Student: The target is a YCII-related domain-containing protein from Pseudomonadota: MRRTADMGLYLVRMDHPHGEGWAQFVVEHVQYLKTLIDQGTLLASGPLQGTPLRAGFLIIMADSQQQVEALVAADPFSREGLICQLRIEQWDPLFGEWANRSSQTLPPALASLLD

The starting binder is a nanobody, numbered sequentially along its chain: QVQLQESGGGLVQAGGSLRLSCAASGNTFSINVMGWYRQAPGKERELVASITPDGLTLYADSVKGRFTISRDNAKNTVYLQMNSLKPEDTAVYYCAAWGVERVNPYTNTYRTIKYWGQGTQVTVSS

In silico complex, binder last:
Amino acid sequence: MRRTADMGLYLVRMDHPHGEGWAQFVVEHVQYLKTLIDQGTLLASGPLQGTPLRAGFLIIMADSQQQVEALVAADPFSREGLICQLRIEQWDPLFGEWANRSSQTLPPALASLLD
Amino acid sequence: QVQLQESGGGLVQAGGSLRLSCAASGNTFSINVMGWYRQAPGKERELVASITPDGLTLYADSVKGRFTISRDNAKNTVYLQMNSLKPEDTAVYYCAAWGVERVNPYTNTYRTIKYWGQGTQVTVSS
């Protein structure tokens, strides 16, 4: 059984180059994302709006930074060289709708706000 | 700075089997996925199979049930077991390895990287 206490949340942004490549592989990419959703690994995914290049944004629950790197590498877009900019950030959603997924580790000045 | 060396290709009768091997050497720390592509005469190169470090596999529909990909992470080596070979499997088979690496730790900016082997010929006679 997977232990969620060892998991972290990661924000992934991938930008795609102009051209036909995105359209050629987007269906396979979405099929891959659906397998990650079924596994409980991908929590959210969608396009960013108003960006200079077509860009996707993903929220991934993973054991480590290295696991996120491997998951991105396994994406058909990575395989086909269709990710021209890539950012990966670990995220702790301290406040809001996703706070139940937070470590709830705050600087001392903010610790009283979690109640 | 990653080199991929294929072996195991050759000539085989239809219905026969071959096992391809590919060893990665050099600075392999950023390699995550390994796999095999093939290119038949007059056709585009196509993905045959790929495998992640934790064993997640992907197969082209045309080879499902006949080909099996595996890897030995300690040796940085990937294998393709090809059973029930058909004349349409005739192609040059290329090892490929790809991954993700951080290129700017200040901005957490990453890039994808990909390396190719030189290819090995597989010929399936009818």
């Amino acid at each position: 059984m997977r232990r969620t206490a060892d998991m972290g949340l990661y924000l992934v942004r991938m930008d795609h180059p102009h051209g036909e490549g995105w359209a050629q592989f987007v269906v396979e990419h979405v099929q891959y994302l659906k397998t990650l959703i079924d596994q409980g690994t991908l929590l959210a995914s969608g396009p960013l709006q108003g960006t200079p290049l077509r860009a996707g944004f993903l929220i991934i629950m993973a054991d480590s930074q290295q696991q996120v790197e491997a998951l991105v590498a396994a994406d058909p877009f990575s395989r086909e060289g269709l990710i021209c900019q890539l950012r990966i950030e670990q995220w702790d959603p301290l406040f809001g709708e996703w706070a139940n997924r937070s470590s709830q580790t705050l600087p001392p000045a903010l610790a009283s706000l979690l109640d | 700075q990653v080199q991929l060396q294929e072996s195991g290709g050759g000539l085989v009768q239809a219905g026969g089997s071959l096992r391809l091997s590919c060893a990665a050497s050099g600075n392999t720390f950023s390699i995550n996925v390994m796999g095999w592509y093939r290119q038949a005469p007059g056709k585009e190169r196509e993905l045959v199979a790929s495998i992640t470090p934790d064993g997640l596999t992907l197969y082209a529909d045309s080879v499902k049930g006949r080909f099996t990909i595996s890897r030995d992470n300690a040796k940085n080596t990937v294998y393709l077991q090809m059973n029930s070979l058909k004349p349409e499997d005739t192609a040059v088979y290329y090892c490929a390895a790809w991954g993700v690496e951080r290129v700017n730790p200040y901005t957490n900016t990453y890039r994808t990287i990909k390396y190719w082997g030189q290819g090995t010929q597989v010929t399936v006679s009818s």

Where do they meet?

Tutor: On a helical stretch of the target running from Q65 to R79, the loop residue I83, and a strand from Q85 to E89. The nanobody mainly uses CDR3, with help from CDR1. All structures and binding outcomes here come from computational prediction, not measurement.

Student: In CDR1, N32 rests against target A70 and A73, and V33 against A73 and A74. What do N32R and V33T do together?

Tutor: The design ranks far worse than the start. R32 finds no stable partner, T33 only grazes A74, and binder W98 loses its hydrogen bond to the target's A73 backbone. The pair seems to unsettle the fit against the helix, but neither substitution can be singled out.

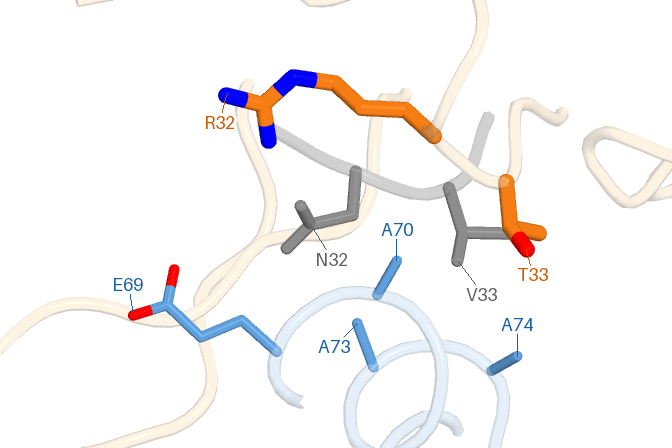
N32R and V33T near target E69, A70, A73 and A74, with old side chains gray, new ones orange and target residues blue. In every panel, a dashed line is a polar contact in that particular model; a bond that most other predictions lack is treated as absent in the text.

Student: Y110 in CDR3 hydrogen-bonds to target Q65, pairs backbones with L86, and lies against E69, L86, R87 and I88. What about Y110V?

Tutor: It scores far below the start, and no reliable binding arrangement emerges. Valine lacks the ring and hydroxyl that probably let tyrosine span helix and strand.

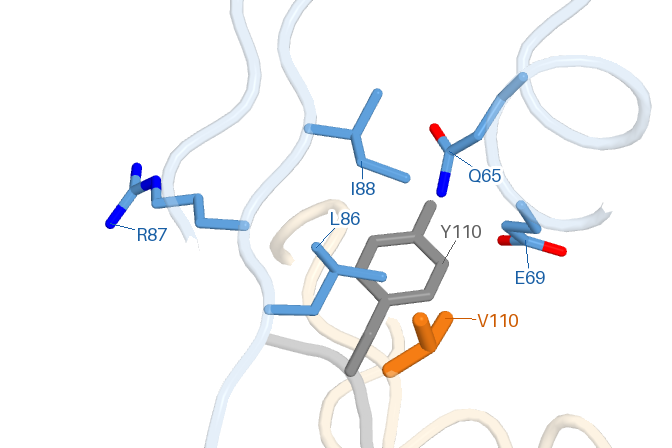
Y110V with target Q65, E69, L86, R87 and I88.

Student: Also in CDR3, T107 hydrogen-bonds through its backbone to target R87, and K114 bonds to the backbone of target R79. How do T107K and K114D fare?

Tutor: They are predicted to diminish binding. Both bonds disappear, as does W98's, although binder Y37 gains one to R79. Lysine may be unwelcome beside the positive R87, and aspartate cannot donate a hydrogen bond as lysine does, so either could be responsible.

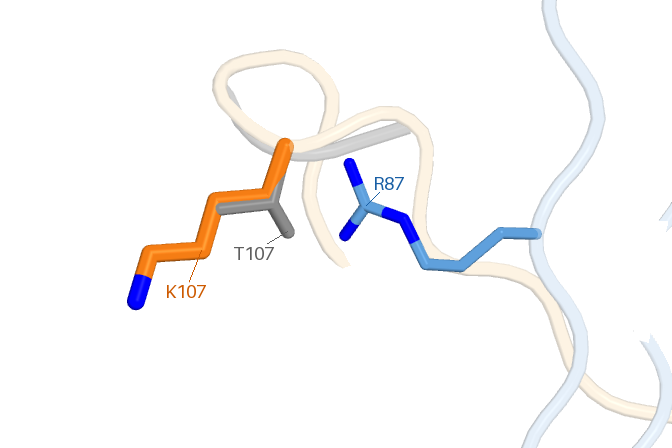
T107K beside target R87.

Student: R102 in CDR3 has no lasting contact with the target. What happens with R102P?

Tutor: It ranks about level with the start, which remains the working design. Proline makes no contact either, and the loop apparently tolerates its rigidity here.

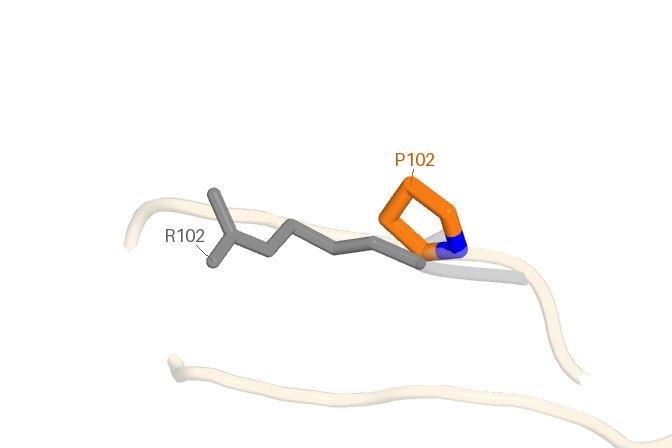
R102P, with no target residue near enough to draw.

Student: V100 in CDR3 nestles among target E69, V72, A73 and L86. And V100P?

Tutor: That design ranks far worse. Proline keeps the other contacts but misses V72, while binder T112 comes away from target S78. This largely nonpolar patch may need valine's shape, or proline may distort the loop.

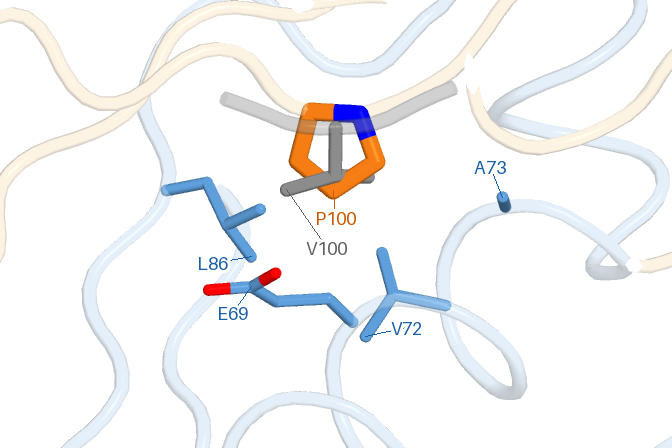
V100P among target E69, V72, A73 and L86.

Student: Suppose that same valine changes by V100Y, together with N108G. N108, in CDR3, touches and hydrogen-bonds to target E89.

Tutor: The pair scores far below the start. Y100 leaves E69 and hydrogen-bonds to target S78, while G108 bonds through its backbone to I88 and E89. Binder T107, Y110 and T112 each give up a contact. The bulky ring may displace the loop, though the two effects are not separated.

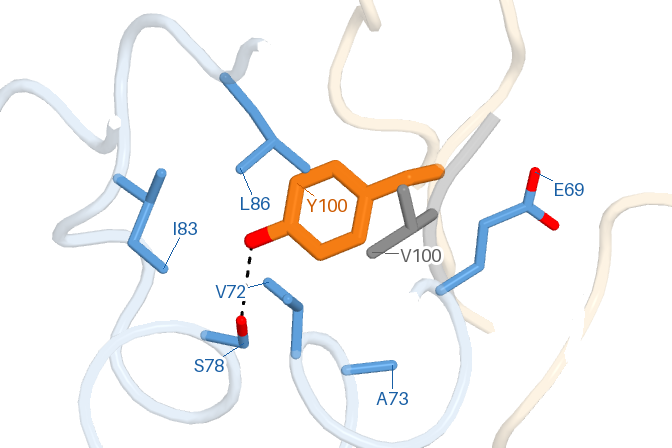
V100Y with target E69, V72, A73, S78, I83 and L86.

Student: L58 in CDR2 only brushes target E28 and R79. What does L58R do?

Tutor: Predicted binding is essentially unchanged, so it is not kept. R58 forms a salt bridge with E28 but also sits near the positive R79, and attraction and repulsion plausibly cancel.

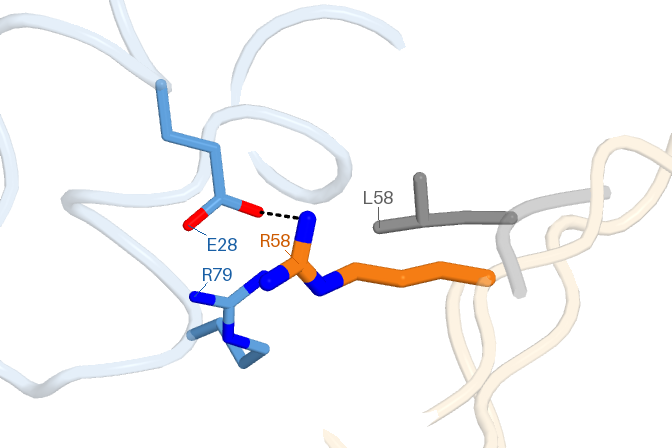
L58R near target E28 and R79.

Student: Back to N32, against target A70 and A73. How about N32H alone?

Tutor: It scores on a par with the start and is set aside. Histidine holds no steady contact, which suggests that asparagine's packing there contributes little.

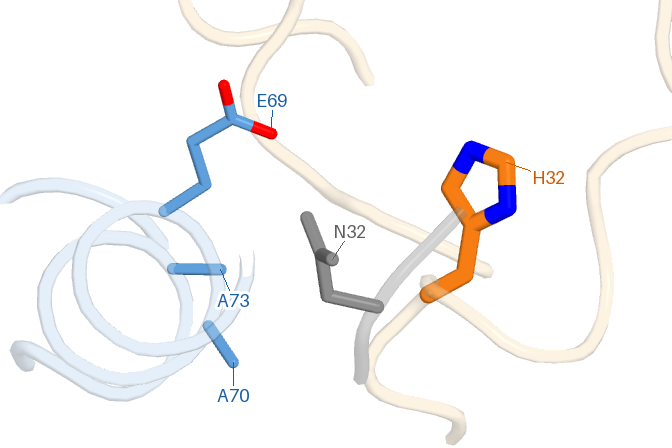
N32H near target E69, A70 and A73.

Student: And N32M with N108G, replacing the asparagines that touch those alanines and target E89?

Tutor: This ranks better and becomes the working design. M32 has no settled contact. G108 pairs backbones with target I88 and bonds to E89 through its own backbone, while binder Y110 gains a hydrogen bond to E69 and T107 loses its bond to R87. Glycine's flexibility may let CDR3 lie along the strand, but methionine could also contribute.

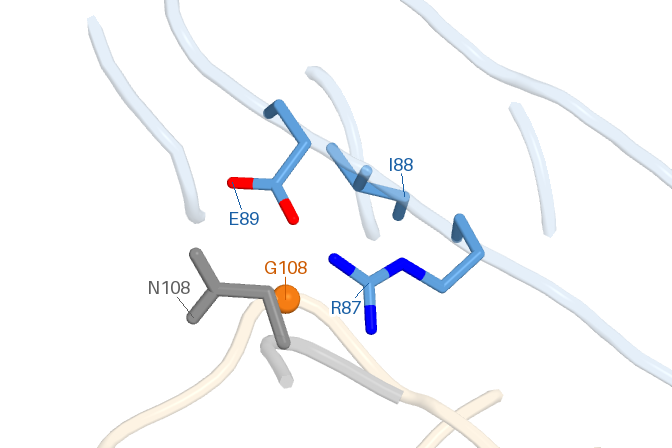
N108G beside target R87, I88 and E89.

Student: In this working design, V100 touches target E69, V72 and L86. What comes of V100A?

Tutor: It scores below the working design. Alanine retains only a glancing contact with L86, so it is probably too small to fill the space.

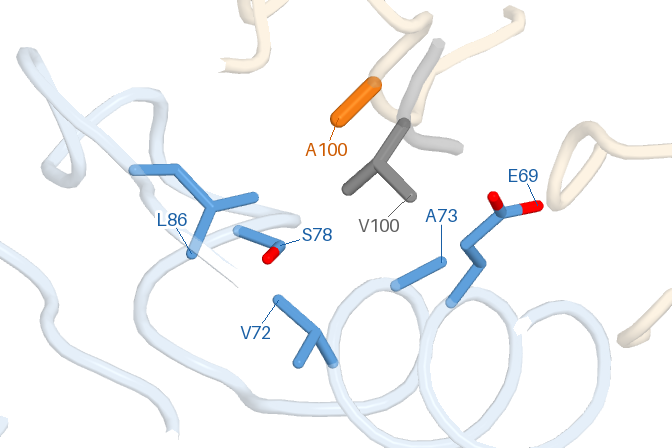
V100A with target E69, V72, A73, S78 and L86.

Student: V33 still sits on target A73 and A74, and G108 bonds to I88 and E89. What about V33L with G108I?

Tutor: Together they are predicted to diminish binding sharply. L33 shifts onto A74 and R79. I108 keeps the I88 pairing and leans on R87 and E89, but binder W98 and K114 lose their hydrogen bonds to the target backbone. The added bulk may push the nanobody out of position, from either site.

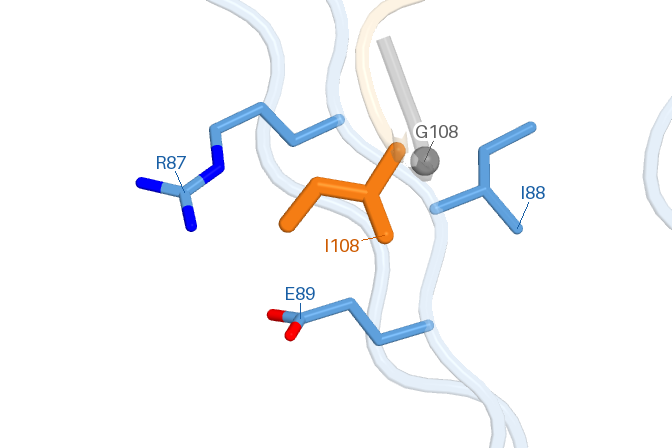
G108I beside target R87, I88 and E89.

Student: What if the valine on A73 and A74 changes alone, by V33T?

Tutor: That is predicted to boost binding, and it joins the working design. T33 hydrogen-bonds to the target's A73 backbone. Binder I31 and P53 now touch A70, and T52 touches A74, although a few contacts lapse, including G108's bond to E89. Threonine is about valine's size, so it likely adds a bond without crowding. The earlier loss with N32R may therefore reflect the arginine or the different background.

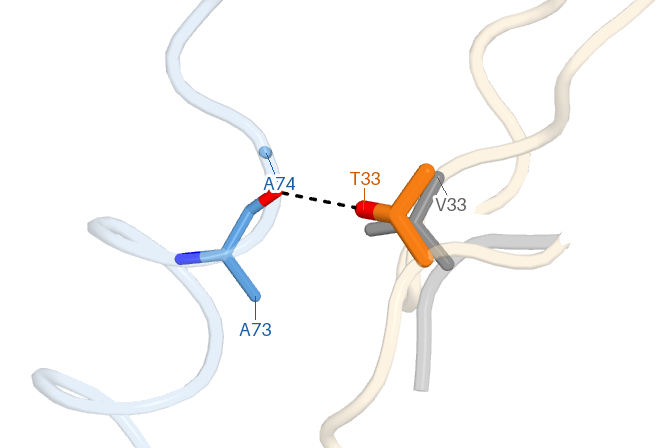
V33T beside target A73 and A74.

Student: In CDR3, R102 now skims target Q65, and T112 touches target I83. How does R102P with T112I do?

Tutor: It scores above the working design, and both substitutions are carried forward. I112 lies against S78 as well as I83, while P102 has no steady contact. Binder T107 regains its bond to R87, though T109 loses one there and Y110 lets go of E69. A larger nonpolar side chain plausibly suits I83. R102P alone made little difference earlier, which points to isoleucine, but that was in another background.

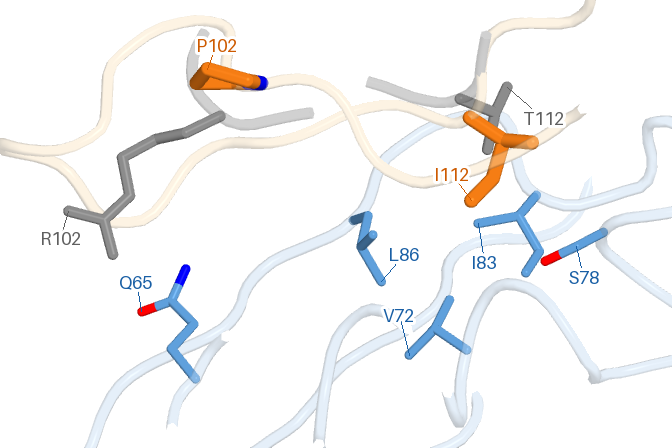
T112I and R102P with target Q65, V72, S78, I83 and L86.

Student: T33 bonds to the target's A73 backbone, and G99 in CDR3 hardly reaches A73. What about T33Y with G99D?

Tutor: The design ranks far worse, with no dependable placement on the target. Both substitutions add bulk near A73 and one adds charge, so crowding is a reasonable guess.

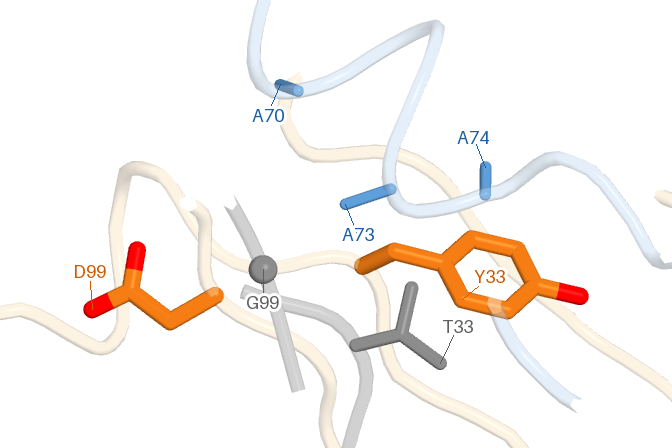
T33Y and G99D near target A70, A73 and A74.

Student: And T33I with Y110N? Besides T33's bond to A73, Y110 bonds to target Q65 and the L86 backbone, and rests on L86 and I88.

Tutor: They score far below the working design, and the complex is too uncertain to read contacts from. Isoleucine has no hydroxyl for A73, and asparagine has no ring to cover L86 and I88. Losing the tyrosine may be enough, judging by Y110V.

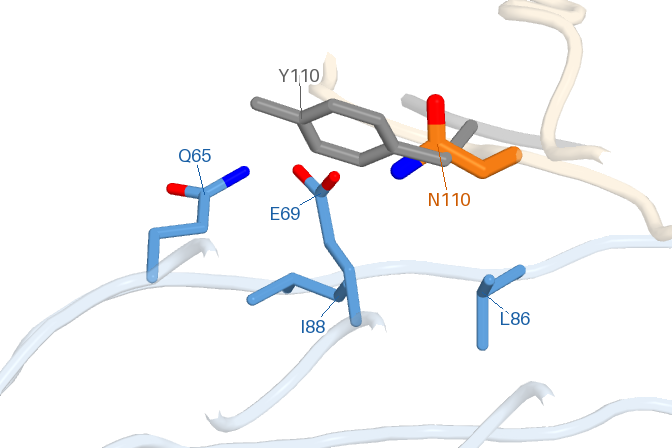
Y110N laid onto the working design's pose, with target Q65, E69, L86 and I88.

Student: V100 remains against target E69, V72 and L86. What does V100I do?

Tutor: It ranks far worse. Isoleucine touches the same residues, so the contacts do not explain the drop. The space may simply be too tight for an extra carbon.

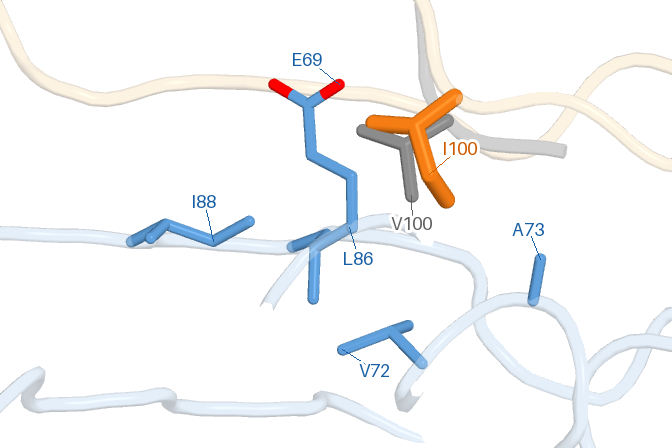
V100I with target E69, V72, A73, L86 and I88.

Student: Which design is best overall?

Tutor: The one carrying N32M, V33T, R102P, N108G and T112I. It ranks far better than the start, and its interface is predicted with confidence: QVQLQESGGGLVQAGGSLRLSCAASGNTFSIMTMGWYRQAPGKERELVASITPDGLTLYADSVKGRFTISRDNAKNTVYLQMNSLKPEDTAVYYCAAWGVEPVNPYTGTYRIIKYWGQGTQVTVSS

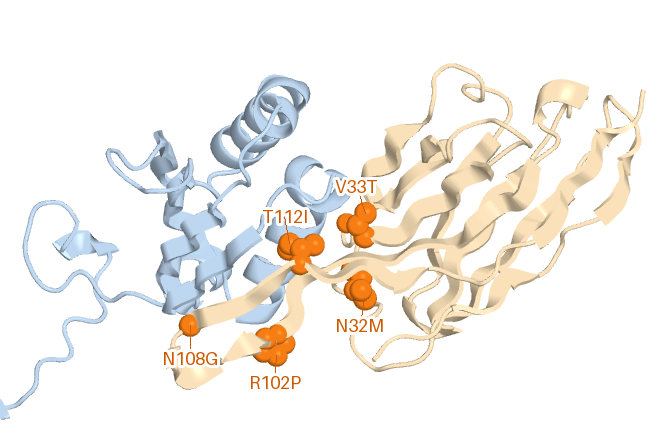
The whole final complex, with the target pale blue, the binder pale orange and side chains that differ from the start as orange spheres.

Student: So what does this target want from a binder?

Tutor: The predictions favor a CDR3 that bridges helix and strand. That means tyrosine at binder position 110, covering target L86 and I88 and bonding to Q65, and valine at 100, against E69, V72 and L86. They also favor a small hydrogen-bond donor, threonine, at 33 for the target's A73 backbone. Glycine at 108 along the strand and isoleucine at 112 against I83 look helpful, though each arrived with another substitution. Binder W98 and K114 bond to the target backbone and T107 to R87, and these seem worth preserving.

Positions 32, 58 and 102 appear more tolerant, though arginine at 32 is suspect. The predictions argue against smaller residues at 110, against alanine, proline or larger residues at 100, and, less certainly, against bulk at 33, 99 or 108. A new salt bridge may also gain nothing when a like charge sits next to it.